# Exploring a nanobody's interface with a Roadblock domain

The target is a Roadblock/LAMTOR2 domain-containing protein from Myxococcia. The site in question combines a hydrophobic helical surface, a neighbouring beta strand, and an N-terminal loop rich in proline and arginine.

Target sequence: MNSTARSPIRVTPLPRPGRRVAERRKQRSKGTGDAIELALSAAAQGSDLDVVLIADDYGMLVASSSTDLDLEMLAAITPIVSRGRAKATIKRNGEHRDLSVKSIKVLGETLHVAALGGQPSTRALGVMRSVTAARRILG

The binder is a 116-residue nanobody, starting from this sequence: QLQLVESGGGLVQAGGSMRLSCAASGTLSIYFMGWHRQAPGKQRELVAKIHSDILLYDDSVKGRFTISRDNTKNTVYLQMNSLKVEDTAVYYCAAEVYGPTDDVYWGQGTQVTVSS

Predicted structure:
């Protein structure tokens, strides 16, 4: 059985946060955390987005705008979406809301800036404003 | 620990439809459930994933394929419409836990062959 004789090759799983990665995140400055979350909230409001968030390359949440959404799983998928082959949507109130992700490097670390909802062009603007803020505040 | 059994694969003509099912031995609520496929000579690639209201689709299948789940039956489905010869592959069901472990559970795969 050549075509089906073997177990499937390993697929790269979703990023898994380690205990050490979570502990390093707790050490970020509170002042920096407040500043980035204010900037993300302004970008979300300015572009009429459901949320803007930043995740690391392990899919761990770094920061977000204010939201009632459960962000743990949204953050987890940002590395997958950022690689460009998959599109993500979230169903809210019977509507599908699109997620856009852009990856950046800050102090040698890959961060994924993600925005949910809005219209495509205003969402892209919100992402780029949030990228600018992330480079300035977290860099 | 979690066991996944795919069904529904087979031969279909281009333009046709097919529905894959993945029955799980336990509750699905904590998993990203998904479908991957591997065509001959190619790397395994993501087709679709679902967790709660979060849906992911590869660009090549968006609009043609629909992933869904029935938590009461512990089953995930892949409805495949407008099939193309390029969709020919072994389709694998996967369950992935987000957390400090690397637990990924795989089914054994089901062959989908799309003839022109």
């Amino acid at each position: 059985m050549n075509s089906t004789a073997r177990s499937p090759i390993r697929v790269t799983p979703l990023p898994r946060p380690g205990r050490r990665v979570a502990e390093r995140r707790k050490q970020r400055s509170k002042g920096t955390g407040d500043a980035i979350e204010l900037a993300l909230s302004a970008a979300a409001q300015g572009s009429d987005l459901d949320v803007v968030l930043i995740a690391d390359d392990y899919g761990m949440l770094v920061a977000s705008s204010s939201t009632d959404l459960d962000l743990e799983m949204l953050a987890a998928i940002t590395p997958i979406v950022s690689r460009g082959r998959a599109k993500a949507t979230i169903k809210r109130n019977g509507e599908h809301r699109d997620l856009s992700v852009k990856s950046i490097k800050v102090l040698g670390e890959t961060l994924h800036v993600a925005a949910l909802g809005g219209q495509p062009s205003t969402r892209a603007l919100g992402v780029m404003r949030s990228v600018t803020a992330a480079r300035r505040i977290l860099g | 620990q979690l066991q996944l059994v795919e069904s529904g694969g087979g031969l279909v003509q281009a333009g046709g439809s097919m529905r894959l099912s993945c029955a799980a031995s336990g509750t699905l609520s904590i998993y990203f459930m998904g479908w991957h496929r591997q065509a001959p000579g190619k790397q395994r690639e993501l087709v679709a994933k679902i967790h709660s209201d979060i849906l992911l689709y590869d660009d090549s299948v968006k609009g043609r394929f629909t992933i869904s789940r029935d938590n009461t039956k512990n089953t995930v489905y892949l409805q495949m419409n407008s099939l193309k010869v390029e969709d020919t592959a072994v389709y694998y069901c996967a369950a992935e836990v987000y957390g400090p472990t690397d637990d990924v559970y795989w089914g054994q795969g089901t062959q989908v062959t799309v003839s022109s």

All structures here are predicted, and every change in binding is a computed estimate with no experiment behind it. Residues are numbered sequentially along each chain, not by an antibody scheme.

In the starting model, the nanobody uses all three of its binding loops, or CDRs. CDR2 pairs with the target's strand through backbone hydrogen bonds, while side chains from each CDR gather around the target's helical Met73. Each mutant is built on and compared with the working design, the best one so far. All swaps are in the binder, and target residues are labelled as such.

## Around the helical surface and the strand

The first mutant combines Phe32→Tyr in CDR1 with Tyr98→Met in CDR3. Predicted affinity falls sharply. In the working design, Phe32 rests against the target's Leu14, Met73 and Ile77, and Tyr98 covers the target's Glu72, Met73 and Ala76. The mutant cannot be placed reliably on the target. A hydroxyl in greasy surroundings could be the cause, as could the loss of the ring at position 98.

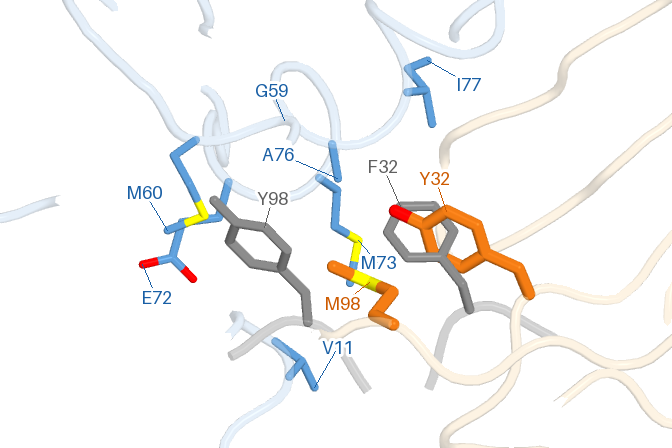
Phe32→Tyr and Tyr98→Met near the target's Glu72, Met73, Ala76 and Ile77, with old side chains in gray, new ones in orange and target residues in blue. Dashes in these pictures mark polar contacts in a single prediction; only those that persist from model to model count as bonds in the text.

With His51→Pro and Asp53→Ile, both in CDR2, predicted affinity drops steeply. His51 normally touches the target's Met73, and Asp53 lies against the target's Lys91, sharing a backbone hydrogen bond with it. No dependable binding mode emerges after the swaps. Proline may distort the approach to the paired strand, while isoleucine removes a negative charge beside a lysine.

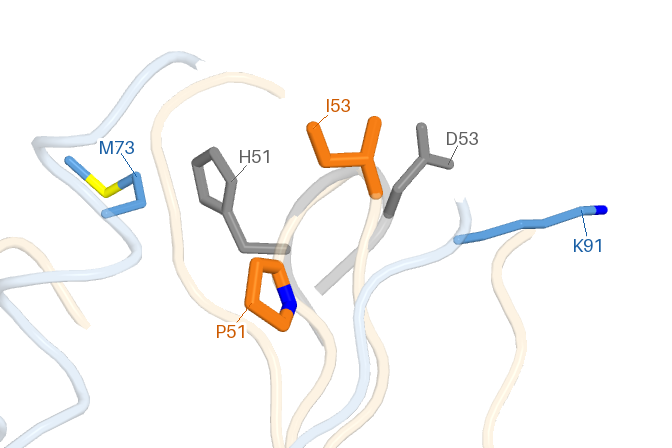
His51→Pro and Asp53→Ile, overlaid on the earlier pose beside the target's Met73 and Lys91.

Next come Tyr57→Lys in CDR2 and Gly99→Leu in CDR3, and predicted affinity again falls a long way. Tyr57 bonds to the target's Lys87, backbone to backbone, and Gly99 grazes the target's Arg16. The mutant's contacts are too uncertain to read, but charge repulsion between lysines and crowding in CDR3 are both plausible.

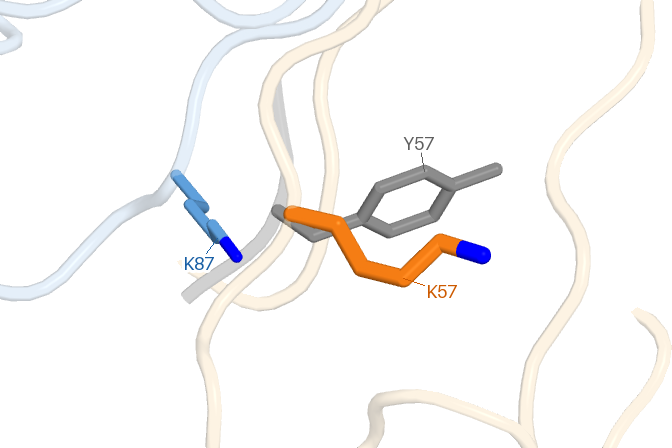
Tyr57→Lys beside the target's Lys87.

Tyr31→Ile and Phe32→Trp change adjacent CDR1 positions, and predicted affinity rises. Tyr31 has no consistent partner, whereas Ile31 reaches the target's Leu14. Trp32 gives up that leucine but stays on the target's Met73 and Ile77. The binder shifts, and its Tyr98 leaves the target's Ala76. The new pair may cover this hydrophobic surface better, though neither swap can be credited alone. Both enter the working design.

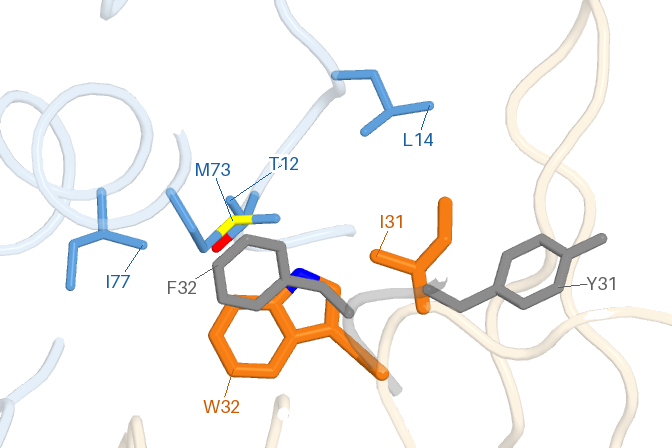
Tyr31→Ile and Phe32→Trp with the target's Leu14, Met73 and Ile77.

Pairing Trp32→Val with Tyr105→Trp in CDR3 makes predicted affinity fall heavily. Tyr105 has no stable contact to lose, but Trp32 sits on the target's Met73 and Ile77, and the mutant finds no convincing position. Valine is probably too short to replace the ring, although an effect from position 105 cannot be excluded.

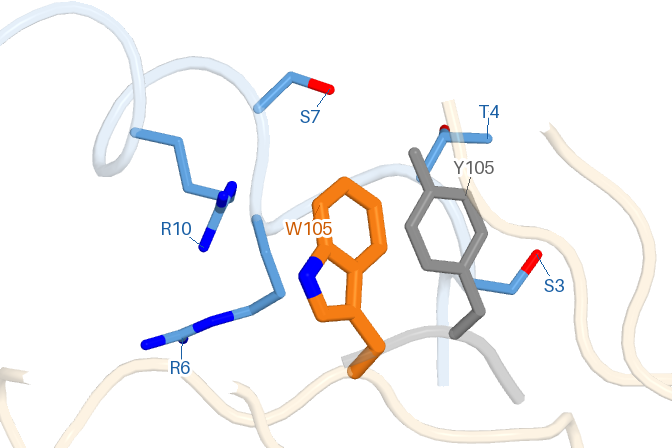
Tyr105→Trp with the target's N-terminal residues, including Arg6, Ser7 and Arg10.

## CDR2 along the target's strand

His51→Met together with Leu56→Tyr brings a large fall in predicted affinity. Before the swaps, His51 meets the target's Met73, and Leu56 nestles among the target's Ile77, Ala86 and Ala88, where helix and strand come together. Afterwards the model offers no trustworthy arrangement. Tyrosine may be too long and polar for that recess, or flexible methionine may be a poor substitute for the histidine ring.

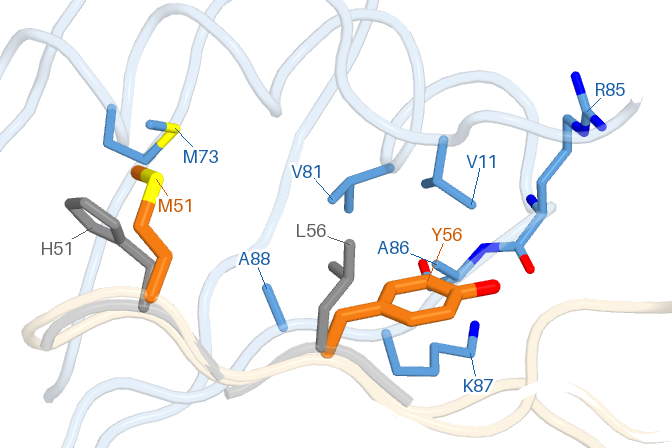
His51→Met and Leu56→Tyr, overlaid on the earlier pose with the target's Met73, Val81, Ala86 and Ala88.

Another CDR2 mutant carries Asp53→Tyr and Tyr57→Asp. Its predicted affinity falls sharply. The original residues form backbone hydrogen bonds with the target's Lys91 and Lys87, respectively, and the mutant has no reliable placement. Such bonds do not require a particular side chain, so the trouble may lie elsewhere, perhaps in trading a small acid for a bulky ring against the target's Lys91.

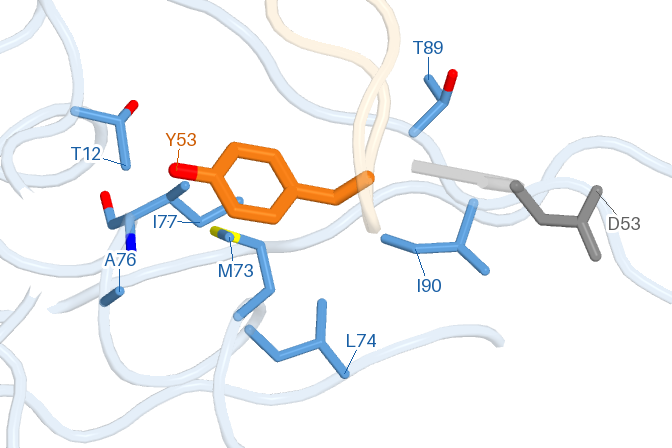
Asp53→Tyr, overlaid on the earlier pose with the target's Met73, Leu74, Thr89 and Ile90.

Along the same stretch, Leu55→Met and Asp58→Trp raise predicted affinity. Position 55 keeps its backbone bond to the target's Thr89. Where Asp58 only brushes the target's Arg85, Trp58 lies against it, and the binder's Asp59 gains a backbone bond to that arginine while losing its packing against the target's Lys87. An indole ring is a good partner for arginine's flat, charged end, which may explain the gain, but methionine could contribute too. Both swaps are carried forward.

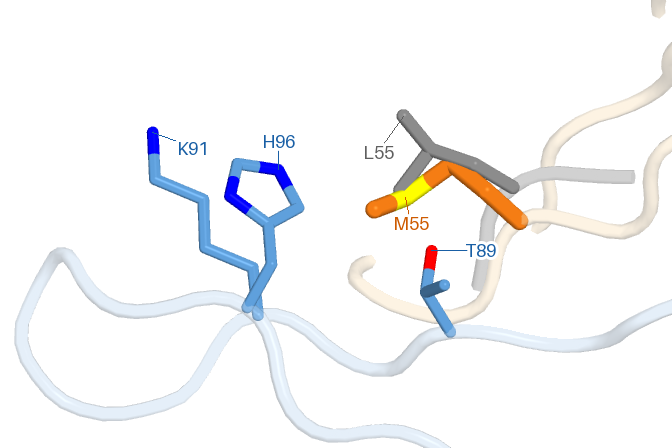
Leu55→Met with the target's Thr89, Lys91 and His96.

Tyr57→Asp returns, now with Asp102→Pro in CDR3, and predicted affinity holds about level. Asp57 preserves the backbone bond to the target's Lys87, while Pro102 loses a backbone hydrogen bond to the target's Arg16. As the binder moves, Met55 picks up the target's Lys91 and His96, Trp58 reaches the target's Ala86, and Lys62 leaves the target's Lys87. Aspartate is thus tolerable at 57 here, which casts suspicion on Asp53→Tyr in the earlier pairing, although the background has changed. The working design stays as it is.

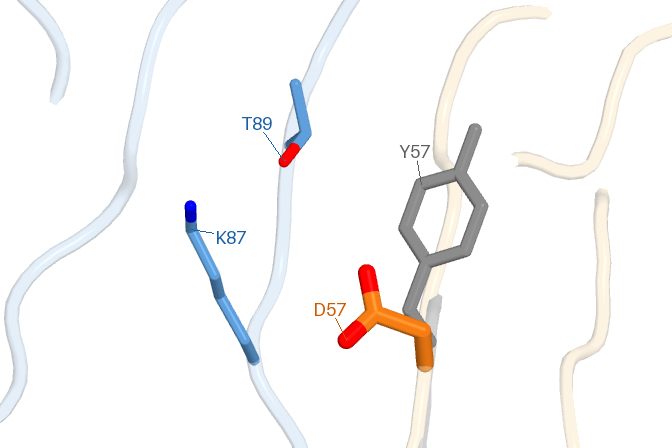
Tyr57→Asp beside the target's Lys87 and Thr89.

## CDR1, CDR3 and the target's N-terminal loop

Thr101→Ile and Asp102→Leu make CDR3 more hydrophobic, with little change in predicted affinity. Position 101 trades a glancing contact with the target's Arg6 for equally faint ones with its Arg10 and Arg16. Leu102 settles against the target's Pro13 in place of the hydrogen bond to its Arg16. The gain and loss may cancel, or both may matter little. Neither swap is kept.

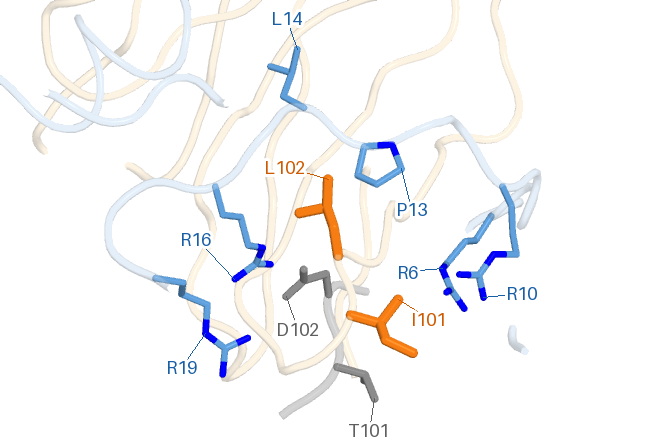
Thr101→Ile and Asp102→Leu with the target's Arg6, Arg10, Pro13 and Arg16.

When Ile31→Met in CDR1 is combined with Val97→Ile in CDR3, predicted affinity falls. In the working design both positions lightly touch the target's Arg16, and Ile31 also skims the target's Met73. Neither replacement holds a steady contact. The binder shifts and its Lys62 gains a salt bridge to the target's Asp98, evidently without making up the difference. Such faint lost contacts do not fully explain the decline.

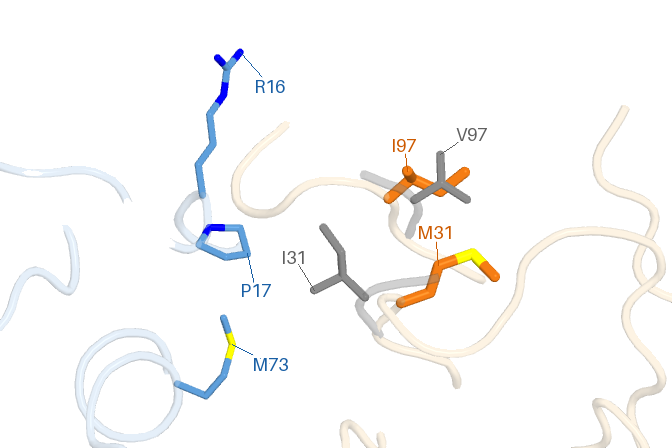
Ile31→Met and Val97→Ile near the target's Arg16, Pro17 and Met73.

Trp32→Phe with Gly99→Asp leaves predicted affinity essentially unchanged. In a shifted pose, Phe32 keeps the target's Met73 and Ile77 and adds its Leu14. Position 99 stays peripheral, grazing the target's Arg16 instead of its Arg19. Either ring therefore seems to serve at 32, a reason not to attribute the earlier CDR1 gain to tryptophan alone. The working design retains Trp32 and Gly99.

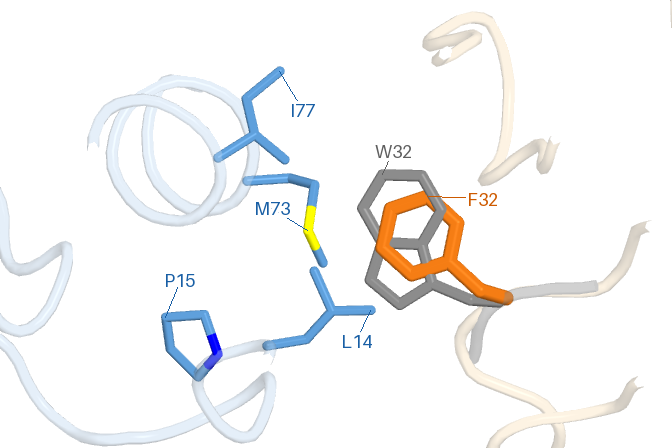
Trp32→Phe with the target's Leu14, Pro15, Met73 and Ile77.

After Ser29→Thr in CDR1 and Asp102→Gly, predicted affinity is much the same. Position 29 has no lasting contact in either form. Gly102 lacks the hydrogen bond to the target's Arg16, and the repositioned binder forms a salt bridge from Lys62 to the target's Asp98. The bond from position 102 looks dispensable, but the mutant is not adopted.

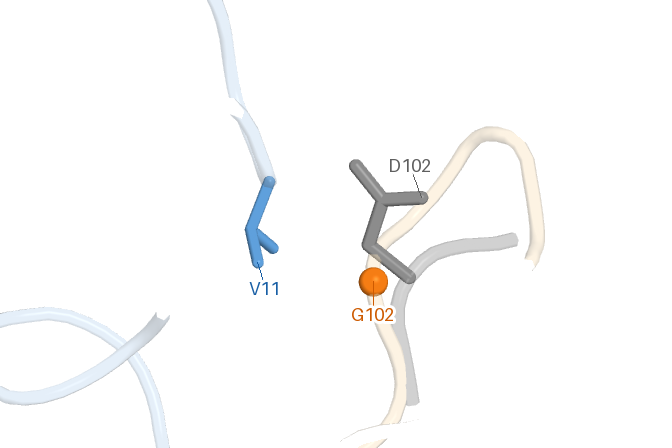
Asp102→Gly with the target's Val11, the old binder overlaid on the new pose.

## Across the strand, helix and loop

A triple mutant joins Met55→Ile to Asp102→Asn and Asp103→Asn. Predicted affinity falls. The pose changes, with Ile55 still bonded to the backbone of the target's Thr89. Both asparagines disengage, removing the hydrogen bond from 102 to the target's Arg16 and a salt bridge from 103 to the target's Arg6. Since other mutants tolerate losing Asp102, the likelier causes are the lost salt bridge or the branched side chain at 55.

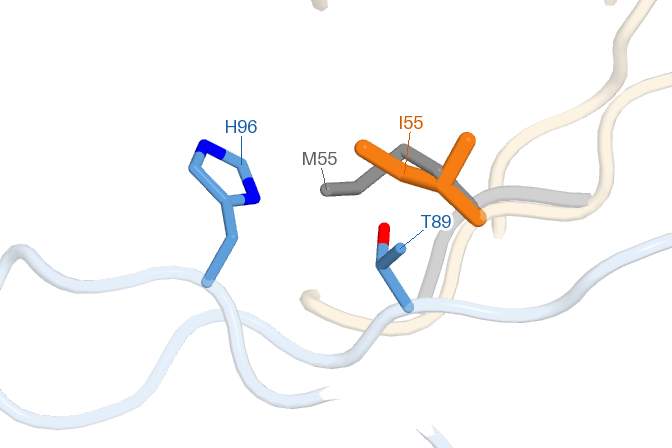
Met55→Ile with the target's Thr89 and His96, the old binder overlaid on the new pose.

With Trp32→Val, Trp58→Gly and the CDR3 swap Val104→Glu, predicted affinity plunges. These remove one ring from the target's Met73 and Ile77 and another from its Arg85, and put a charge where Val104 skims the target's Ala5, Ser7 and Arg16. The model cannot settle on a complex. Lost packing is the natural explanation, and valine at 32 again accompanies a steep fall, though never as a lone swap.

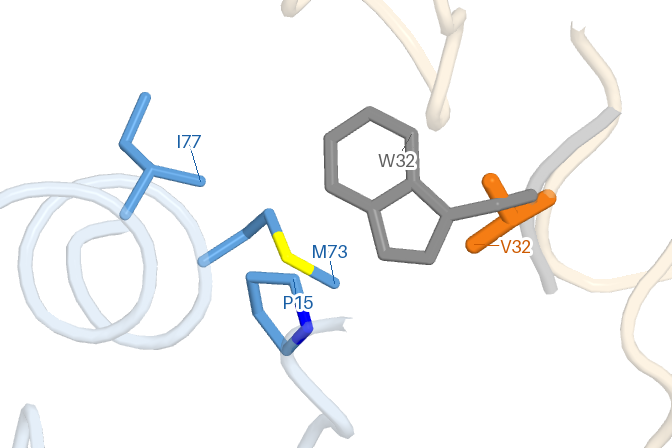
Trp32→Val, overlaid on the earlier pose with the target's Pro15, Met73 and Ile77.

Lys49→Ser in CDR2 is combined with Asp102→Gly and Val104→Thr, and predicted affinity rises. The swapped residues themselves do less than before. Ser49 only brushes the target's Leu14, which Lys49 presses against; Gly102 grazes the target's Arg16 without the hydrogen bond; and Thr104 loses valine's faint contacts. The gains appear elsewhere as the binder shifts: Ile31 meets the target's Arg16, Trp32 the target's Leu14, and Glu96 the target's Pro13.

Removing a long, charged side chain from beside a leucine may let the target's loop fit more closely. That remains an inference, since the swaps arrive together. All three join the working design.

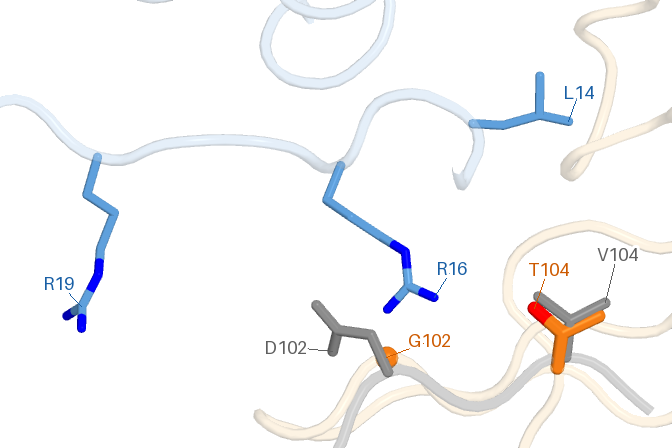
Asp102→Gly and Val104→Thr with the target's Leu14, Arg16 and Arg19.

Ile54→Val in CDR2 and Tyr105→Gly in CDR3 leave predicted affinity roughly steady. The shorter valine still touches the target's Met73 and Ile90 but no longer reaches its Leu74, suggesting that this contact is expendable. Position 105 has no regular partner before or after. Neither swap is retained.

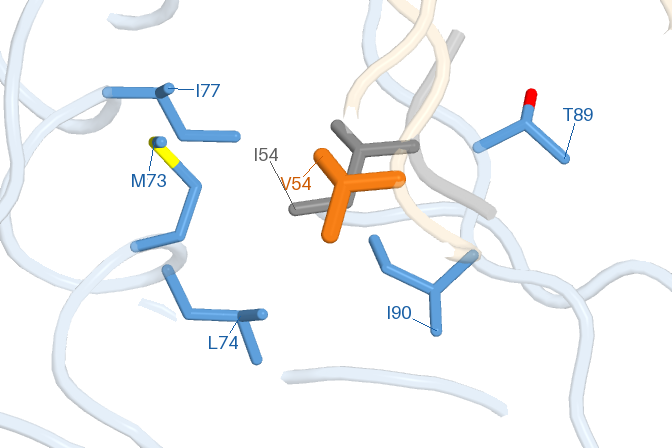
Ile54→Val among the target's Met73, Leu74, Ile77 and Ile90.

## The interface as a whole

The best design carries Tyr31→Ile, Phe32→Trp, Lys49→Ser, Leu55→Met, Asp58→Trp, Asp102→Gly and Val104→Thr. Its predicted affinity is far above that of the starting nanobody, and its interface is modelled with confidence.

Final sequence: QLQLVESGGGLVQAGGSMRLSCAASGTLSIIWMGWHRQAPGKQRELVASIHSDIMLYWDSVKGRFTISRDNTKNTVYLQMNSLKVEDTAVYYCAAEVYGPTGDTYWGQGTQVTVSS

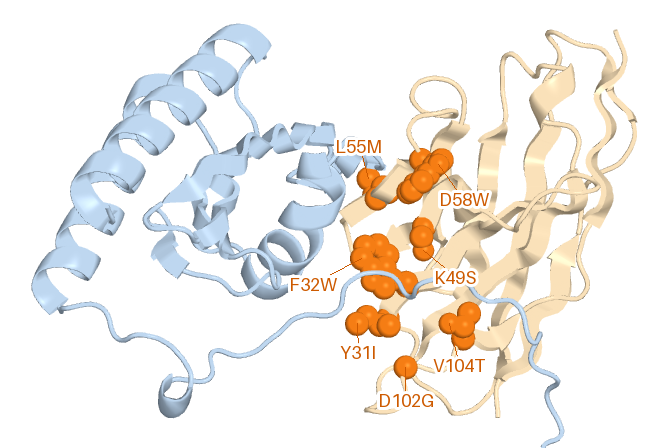
The whole final complex, with the target in pale blue, the binder in pale orange and side chains that differ from the start as orange spheres.

On the helical surface, the predictions favor hydrophobic cover for the target's Met73 and Ile77. That means tryptophan or phenylalanine at binder position 32, isoleucine or valine at 54, and leucine at 56, with His51 alongside. Along the strand, they favor an intact run of backbone hydrogen bonds from binder positions 53, 55, 57 and 59. Asp53 is best left beside the target's Lys91, and Met55 and Trp58 are favored as a pair, the first lying on the target's Thr89 and His96 and the second on its Arg85 and Ala86.

The target's N-terminal loop is held by the binder's Ile31, Trp32, Glu96 and Val97, supported by framework residues His36, Arg44, Leu46 and Trp106. Here the predictions prefer a small serine at 49 in combination with Gly102 and Thr104, although position 102 accepts quite varied side chains.

The changes to avoid, each seen only in company with others, are valine or tyrosine at 32, replacement of His51, bulky residues at 53, tyrosine at 56 and glycine at 58. Overall, the predictions favor a binder that keeps its CDR2 backbone paired with the strand, fits nonpolar side chains closely to the helix, and leaves room for the target's loop to lie against it.